Scientist: What surface of the target does this binder cover?

Colleague: A patch where the face of a β-sheet meets a loop and short helical stretches, mixing aromatic and positively charged side chains. The target is an AP2-like DNA-binding integrase domain-containing protein from Roseibacillus ishigakijimensis, possibly just one domain of it, and the binder is a nanobody.

Scientist: Here are the starting sequences, each numbered sequentially along its chain, with no antibody numbering scheme.

Target: MKSKPNLTRFTYETAAFEGWRLCISRGGKTFTKYYSDKQFGGPRQSLAAAESKLAALKDLLENSRKMNGKLTQTTIRKAEKLLKEG

Nanobody: QVQLVESGGGLVRTGGSLRLSCAASGSLFDDYFVKWYRQAPGLQREWIATITYDGVTEYASSVEGRFTGSRENEETVYLYLNNLEPEDTAVYYCEVYDVDTGESYWGQGTQVTVSS

Folding the sequences together gives this model.
Amino acid sequence: MKSKPNLTRFTYETAAFEGWRLCISRGGKTFTKYYSDKQFGGPRQSLAAAESKLAALKDLLENSRKMNGKLTQTTIRKAEKLLKEG
Amino acid sequence: QVQLVESGGGLVRTGGSLRLSCAASGSLFDDYFVKWYRQAPGLQREWIATITYDGVTEYASSVEGRFTGSRENEETVYLYLNNLEPEDTAVYYCEVYDVDTGESYWGQGTQVTVSS
């Protein structure tokens, strides 16, 4: 499986981890979350979880207002909460 | 420059528990894994656990269910060793792996000895 925008594929050979990294930056803030193949039941399942979260996070960040080119603290808290939700 | 401080090793009886720690000083990787390895005398070093930046864990089958990794904060990771057996006797090492550059930093190791 190949990496795509905001979703990086990891394998045990390269990093001793098998899964996906969600990583997106907006307004000077970077949001990162890992999705394990083992925890989600396979590489397609971990990808689906990561894609679903990425879509929700993009929607939140793209609809947010920035102050001086930076995300507001309220938006950051919402994004971090969204990442922690299953 | 990253410096690693490992601690928590020692002598314990079969069935006992230990908590190992790996503390990194210096700021900074934005994204890194902490990996745990062990090496018994005369054997090759064995990967046993990975803890990602955000706390996701993976384990080798030889220790799954008995060992638990957790991130205390951005600088410190623990590895809880439970239900220890003599076969778990080894020097335990942590590695900080910079996901973005592929660079690795290693601790000096901490000895775990499990007596019968």
């Amino acid at each position: 499986m190949k990496s795509k925008p905001n979703l990086t594929r990891f394998t045990y050979e390269t990093a001793a981890f098998e899964g996906w990294r969600l990583c997106i930056s907006r307004g000077g803030k970077t949001f990162t979350k890992y999705y394990s193949d083992k925890q989600f039941g396979g590489p397609r399942q971990s990808l689906a979880a990561a894609e679903s979260k990425l879509a929700a996070l993009k929607d939140l960040l793209e609809n947010s207002r920035k102050m001086n080119g930076k995300l507001t603290q309220t938006t950051i808290r919402k994004a971090e909460k969204l990442l922690k939700e299953g | 420059q990253v410096q690693l401080v490992e601690s928590g090793g020692g002598l314990v009886r079969t069935g006992g528990s230990l908590r190992l720690s790996c503390a990194a000083s210096g700021s900074l990787f934005d994204d890194y894994f902490v990996k745990w390895y062990r090496q018994a005398p005369g054997l090759q070093r064995e990967w046993i656990a990975t803890i990602t930046y955000d706390g996701v864990t993976e384990y080798a089958s030889s220790v799954e269910g008995r060992f638990t990794g957790s991130r205390e904060n951005e600088e410190t990771v623990y590895l809880y060793l439970n239900n220890l057996e003599p076969e778990d006797t080894a020097v335990y090492y942590c590695e900080v792996y910079d996901v973005d550059t592929g660079e690795s930093y290693w601790g000096q190791g901490t000895q775990v000895t499990v007596s019968s």

What kind of evidence do we have?

Colleague: All structures and binding effects are computed from modelled interfaces, and none is measured. Each mutant of the nanobody is compared with the parent, the best design up to that point.

Scientist: Take Asp100 to Asn, in CDR3. The aspartate forms a salt bridge with target Arg21, on the sheet. What happens?

Colleague: The mutation is predicted to weaken binding greatly, and no reliable pose emerges. Asparagine keeps the shape but drops the charge, though without a pose we cannot say that this is the cause.

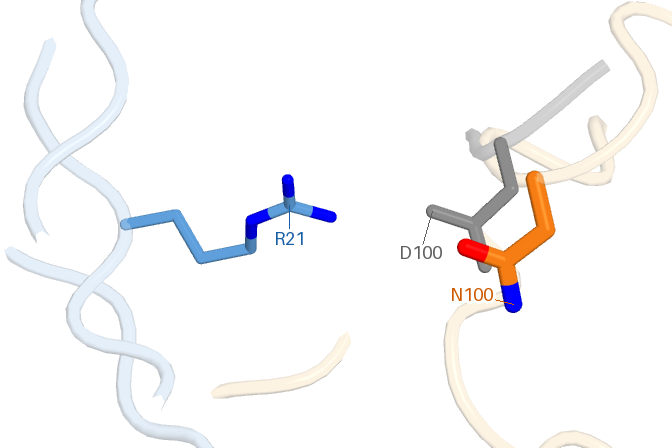
Asp100 to Asn near target Arg21, with the mutant laid onto the parent's pose; in the close-ups the old side chain is gray, the new one orange and target residues blue. Dashes in these pictures mark polar contacts in a single prediction; only those that persist from model to model count as bonds in the text.

Scientist: What about Thr52 to Leu with Val56 to Thr? Both CDR2 residues lie against target Phe17 and Tyr34.

Colleague: The modelled interface deteriorates sharply. Leu52 still meets both rings, but Thr56 only grazes target Tyr34 and Gln39, and binder Tyr97 loses its packing against target Ala15. Extra bulk at 52 or extra polarity at 56 could be responsible.

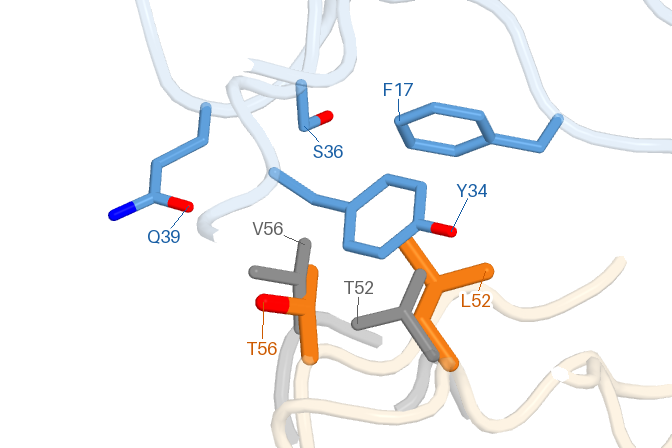
Thr52 to Leu and Val56 to Thr, with target Phe17, Tyr34, Ser36 and Gln39.

Scientist: In CDR1, Asp31 makes a salt bridge to target Arg21, and both hydrogen-bonds to and rests against target Tyr34. How does Asp31 to Tyr fare?

Colleague: Computed binding goes down a long way, and the placement becomes uncertain. A large neutral ring probably cannot replace a compact carboxylate that serves both target residues.

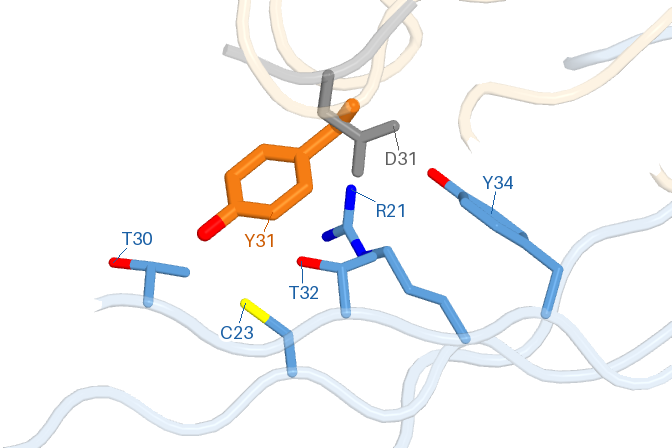
Asp31 to Tyr, with target Arg21, Cys23, Thr30, Thr32 and Tyr34.

Scientist: Suppose Tyr53 to Asp is combined with Asp100 to Asn. Tyr53, in CDR2, leans on target Thr32, and Asp100 pairs with target Arg21.

Colleague: That is expected to reduce affinity severely. Asp53 contacts and hydrogen-bonds to target Tyr34, and Asn100 hydrogen-bonds to target Arg21, but binder Asp31 loses its hold on both. Neither salt bridge to the arginine survives, which may outweigh the new contacts.

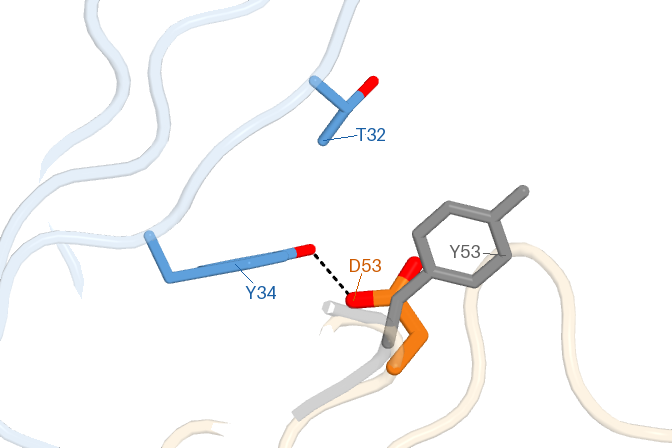
Tyr53 to Asp, with target Thr32 and Tyr34.

Scientist: And Thr52 to Val, at the position lying against target Phe17 and Tyr34?

Colleague: Predicted binding is much weaker. Valine touches the same rings and binder Tyr53 gains contact with target Tyr34, but binder Val56 slips off that tyrosine and binder Lys35 off target Ala15. Valine is about the size of threonine, so the hydroxyl may matter, although it shows no hydrogen bond to the target.

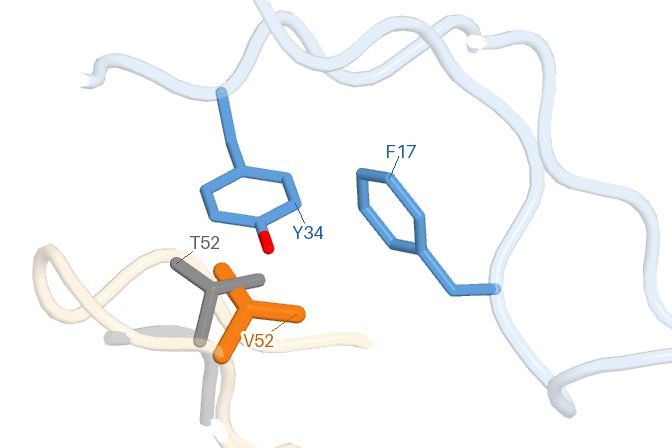
Thr52 to Val, with target Phe17 and Tyr34.

Scientist: Next is Tyr59 to Leu with Val99 to Tyr. Tyr59, in CDR2, only brushes target Lys38, while Val99, in CDR3, sits against target Phe10.

Colleague: Computed binding falls steeply, with no trustworthy pose. Tyrosine may be too large for the space beside target Phe10, but the two mutations cannot be separated here.

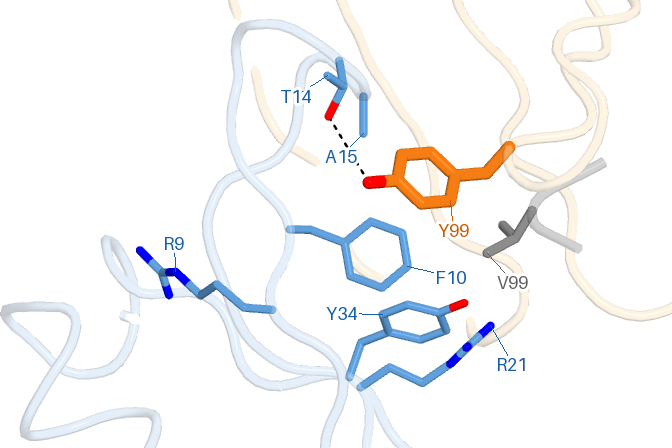
Val99 to Tyr, with target Arg9, Phe10, Thr14, Ala15, Arg21 and Tyr34.

Scientist: What of Asp54 to Asn together with Asp100 to Asn? Asp54, in CDR2, lies against target Lys33 and Tyr34 and hydrogen-bonds to the tyrosine's backbone. Asp100 has its salt bridge to target Arg21.

Colleague: The pair is predicted to weaken binding greatly, and the model cannot place the nanobody with confidence. Removing negative charge near a basic surface may hurt, but Asn100 alone already gives a large loss, so this says little about Asn54.

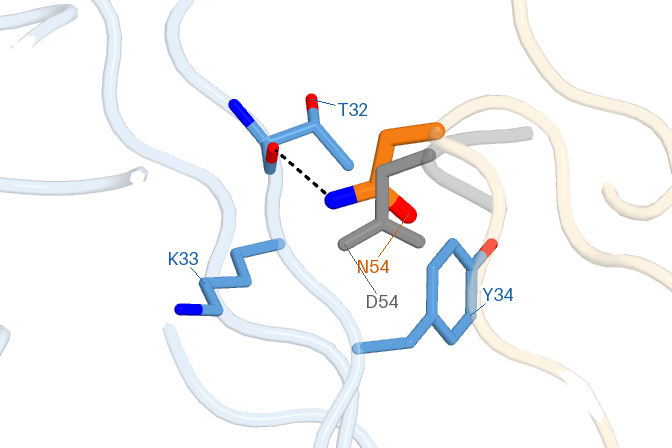
Asp54 to Asn, with target Thr32, Lys33 and Tyr34.

Scientist: Glu58, in CDR2, hydrogen-bonds to target Tyr12 and Ser36 and touches target Tyr12 and Phe17. What does Glu58 to Tyr do?

Colleague: The modelled interface deteriorates badly, and the nanobody docks differently. Tyr58 now lies against target Phe10 and Ala15 and hydrogen-bonds to target Arg21. The original site presumably suits a carboxylate better than a bulky ring.

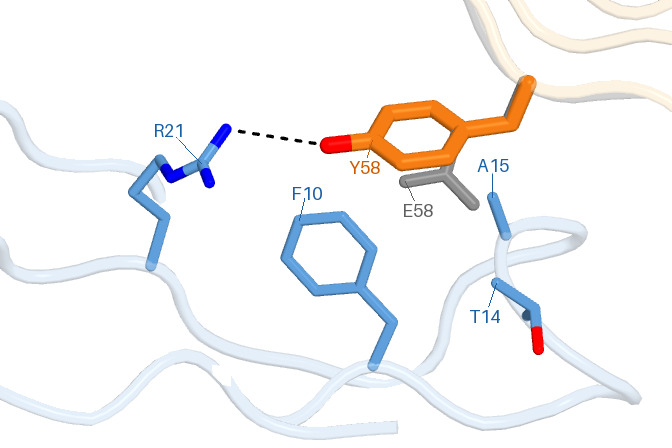
Glu58 to Tyr, with the old binder laid onto the new pose and target Phe10, Thr14, Ala15 and Arg21 drawn.

Scientist: How about Thr52 to Met, a flexible side chain where threonine meets target Phe17 and Tyr34?

Colleague: It is expected to reduce affinity heavily, and there is no dependable pose to inspect. Methionine is longer and lacks the hydroxyl, and either difference could matter.

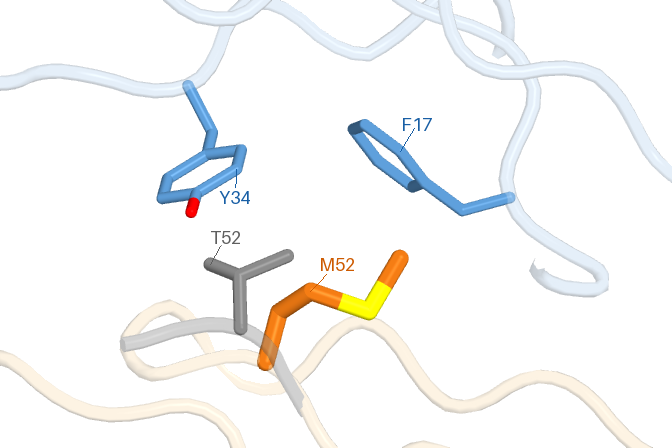
Thr52 to Met, with target Phe17 and Tyr34.

Scientist: Consider Asp54 to His. The aspartate touches target Lys33 and Tyr34, with a hydrogen bond to the latter's backbone.

Colleague: Computed binding goes down markedly. His54 gives up those contacts and rests on target Thr32, while binder Lys35 loses target Ala15. The short acidic side chain seems to fit along this strand in a way the ring cannot.

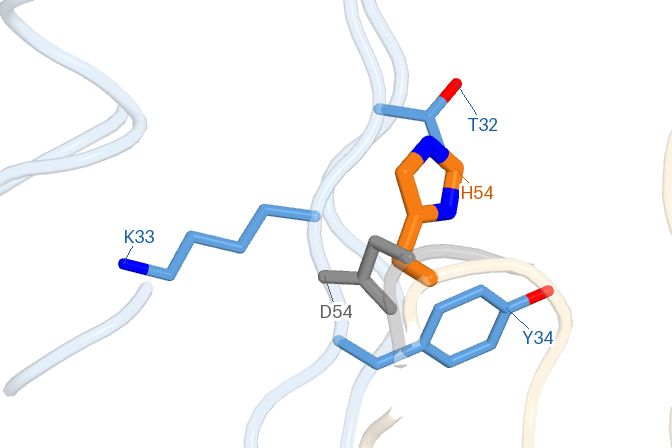
Asp54 to His, with target Thr32, Lys33 and Tyr34.

Scientist: Phe33, in CDR1, nestles among target Phe10, Ala15, Phe17 and Tyr34. What follows from Phe33 to Ile?

Colleague: A large loss of predicted affinity. Isoleucine reaches only target Tyr34, and binder Asp31 loses its contacts with target Arg21 and Tyr34. The broad ring probably fills this aromatic hollow and helps position the rest of the loop.

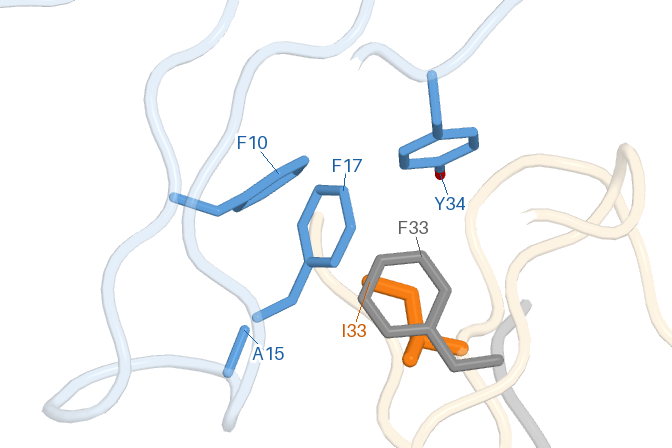
Phe33 to Ile, with target Phe10, Ala15, Phe17 and Tyr34.

Scientist: Now Lys35 to Ala with Asp100 to Tyr. Lys35, in CDR1, lies against target Ala15 and Ala16, and Asp100 is paired with target Arg21.

Colleague: Computed binding is essentially unchanged, so the parent stays. Ala35 scarcely reaches target Ala16, and Tyr100 hydrogen-bonds to target Arg21. Binder Thr50 gains packing against target Ala16, and the backbone of binder Tyr59 gains a hydrogen bond to target Lys38. Meanwhile binder Trp47 leaves target Tyr12 and Ala16, and binder Tyr97 loses its hydrogen bond to target Thr14. Gains and losses may cancel. In this combination the salt bridge at 100 appears dispensable, so charge alone may not explain the asparagine result.

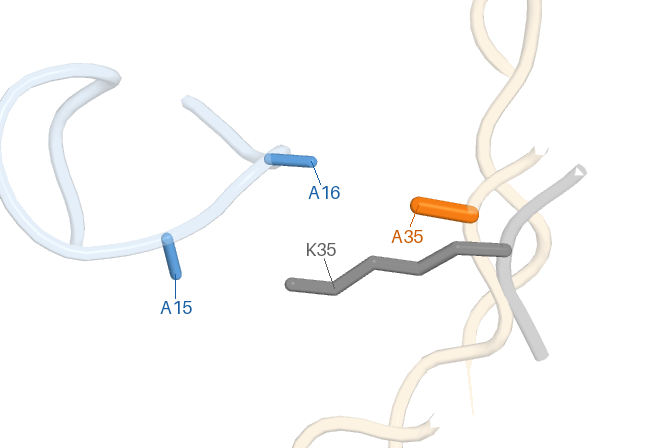
Lys35 to Ala, with target Ala15 and Ala16.

Scientist: What does Thr52 to Leu do alone, at that contact with target Phe17 and Tyr34?

Colleague: It is predicted to weaken binding sharply and yields no convincing pose. Leucine could therefore account for the earlier loss without Thr56. Valine, methionine and leucine together suggest that this position prefers something small and polar, despite its aromatic neighbours.

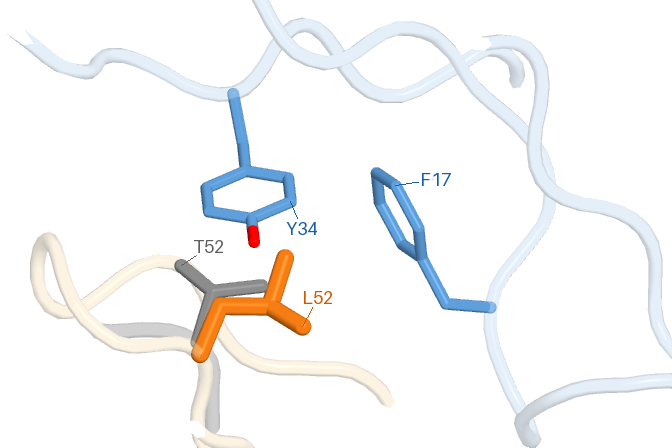
Thr52 to Leu, with target Phe17 and Tyr34.

Scientist: In CDR3, Tyr97 hydrogen-bonds to the backbone of target Thr14 and touches target Ala15. What about Tyr97 to Trp?

Colleague: That is expected to enhance affinity, and the mutant becomes the parent. The hydrogen bond goes, but tryptophan spreads across target Phe10, Thr14 and Ala15, while binder Phe33 loses contact with that alanine. The wider ring likely covers enough of this mostly nonpolar patch to repay those losses.

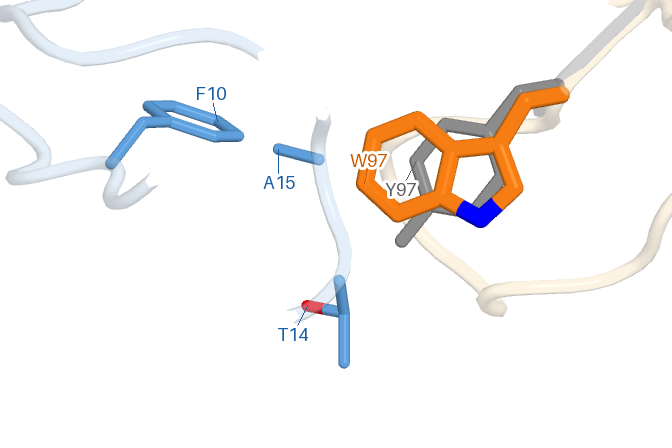
Tyr97 to Trp, with target Phe10, Thr14 and Ala15.

Scientist: With Trp97 in place, take Tyr53 to Ser and Glu58 to Asp. Tyr53 now just skims target Tyr34. Glu58 hydrogen-bonds to target Tyr12 and Ser36 and lies against target Tyr12 and Phe17.

Colleague: The modelled interface improves, and both mutations pass into the new parent. Ser53 remains marginal. Asp58 gives up target Ser36 but keeps the other contacts, adding a hydrogen bond to the backbone of target Glu18 and a salt bridge to target Lys38. The shorter acid may sit better among these partners, though neither mutation appears alone, so the credit cannot be assigned.

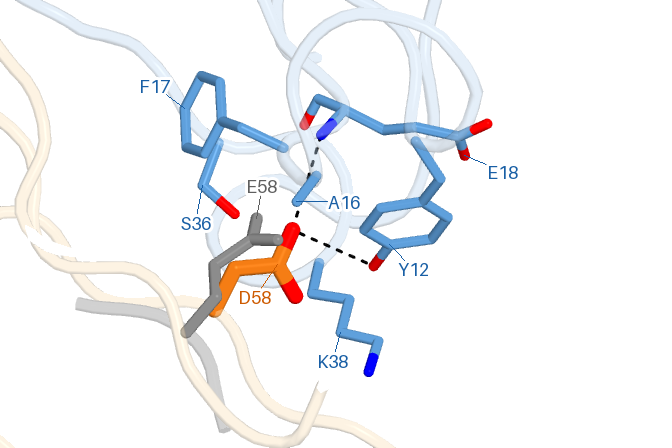
Glu58 to Asp, with target Tyr12, Ala16, Phe17, Glu18, Ser36 and Lys38.

Scientist: And Phe33 to Met with Thr52 to Val? In this parent, both residues touch target Phe17 and Tyr34.

Colleague: Computed binding goes down substantially, so neither is kept. Both retain those contacts and Met33 also reaches target Phe10 and Ala15, while binder Asp54 loses target Lys33. The contacts do little to explain so large a drop. Valine alone is costly in the starting design, so methionine need not be to blame.

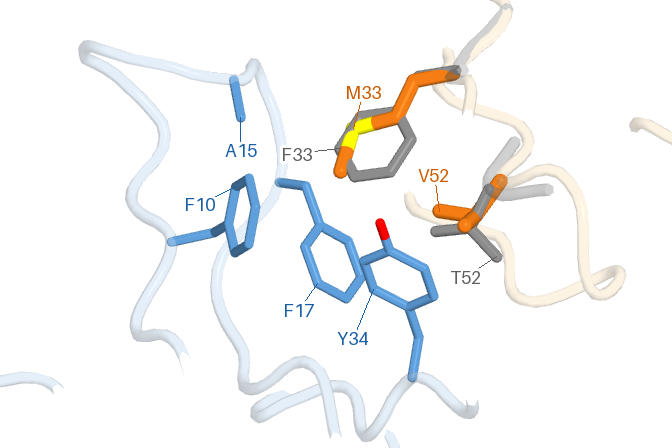
Phe33 to Met and Thr52 to Val, with target Phe10, Ala15, Phe17 and Tyr34.

Scientist: Which design comes out best overall?

Colleague: The one carrying Tyr53 to Ser, Glu58 to Asp and Tyr97 to Trp. It is predicted to bind far more strongly than the starting nanobody, with a confidently modelled interface.

Its sequence is: QVQLVESGGGLVRTGGSLRLSCAASGSLFDDYFVKWYRQAPGLQREWIATITSDGVTDYASSVEGRFTGSRENEETVYLYLNNLEPEDTAVYYCEVWDVDTGESYWGQGTQVTVSS

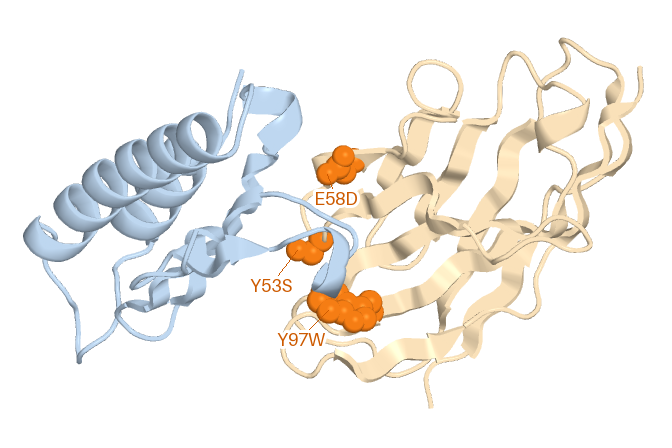
The whole final complex, with the target pale blue, the binder pale orange and the side chains that differ from the start as orange spheres.

Scientist: So what does this target want from a binder?

Colleague: The predictions favor close packing on its aromatic residues, with short acidic side chains around them. On the binder, that means Phe33, Thr52 and Val56 against target Phe17 and Tyr34, a broad ring such as Trp97 over target Phe10 and Ala15, and Val99 beside that phenylalanine. Binder Asp31 engages target Arg21 and Tyr34, Asp54 follows the strand at target Lys33 and Tyr34, and Asp58 links target Tyr12, Glu18 and Lys38. Framework residues contribute too, with binder Trp47 on target Tyr12 and Ala16, and binder Glu64 paired with target Lys38.

There seems to be some freedom at binder positions 53, 35 and 100, where serine, alanine and tyrosine respectively are tolerated, though only within paired mutations. The predictions argue against rings in place of the acids at 31, 54 and 58, hydrophobic replacements for Thr52, isoleucine at 33 and asparagine at 100.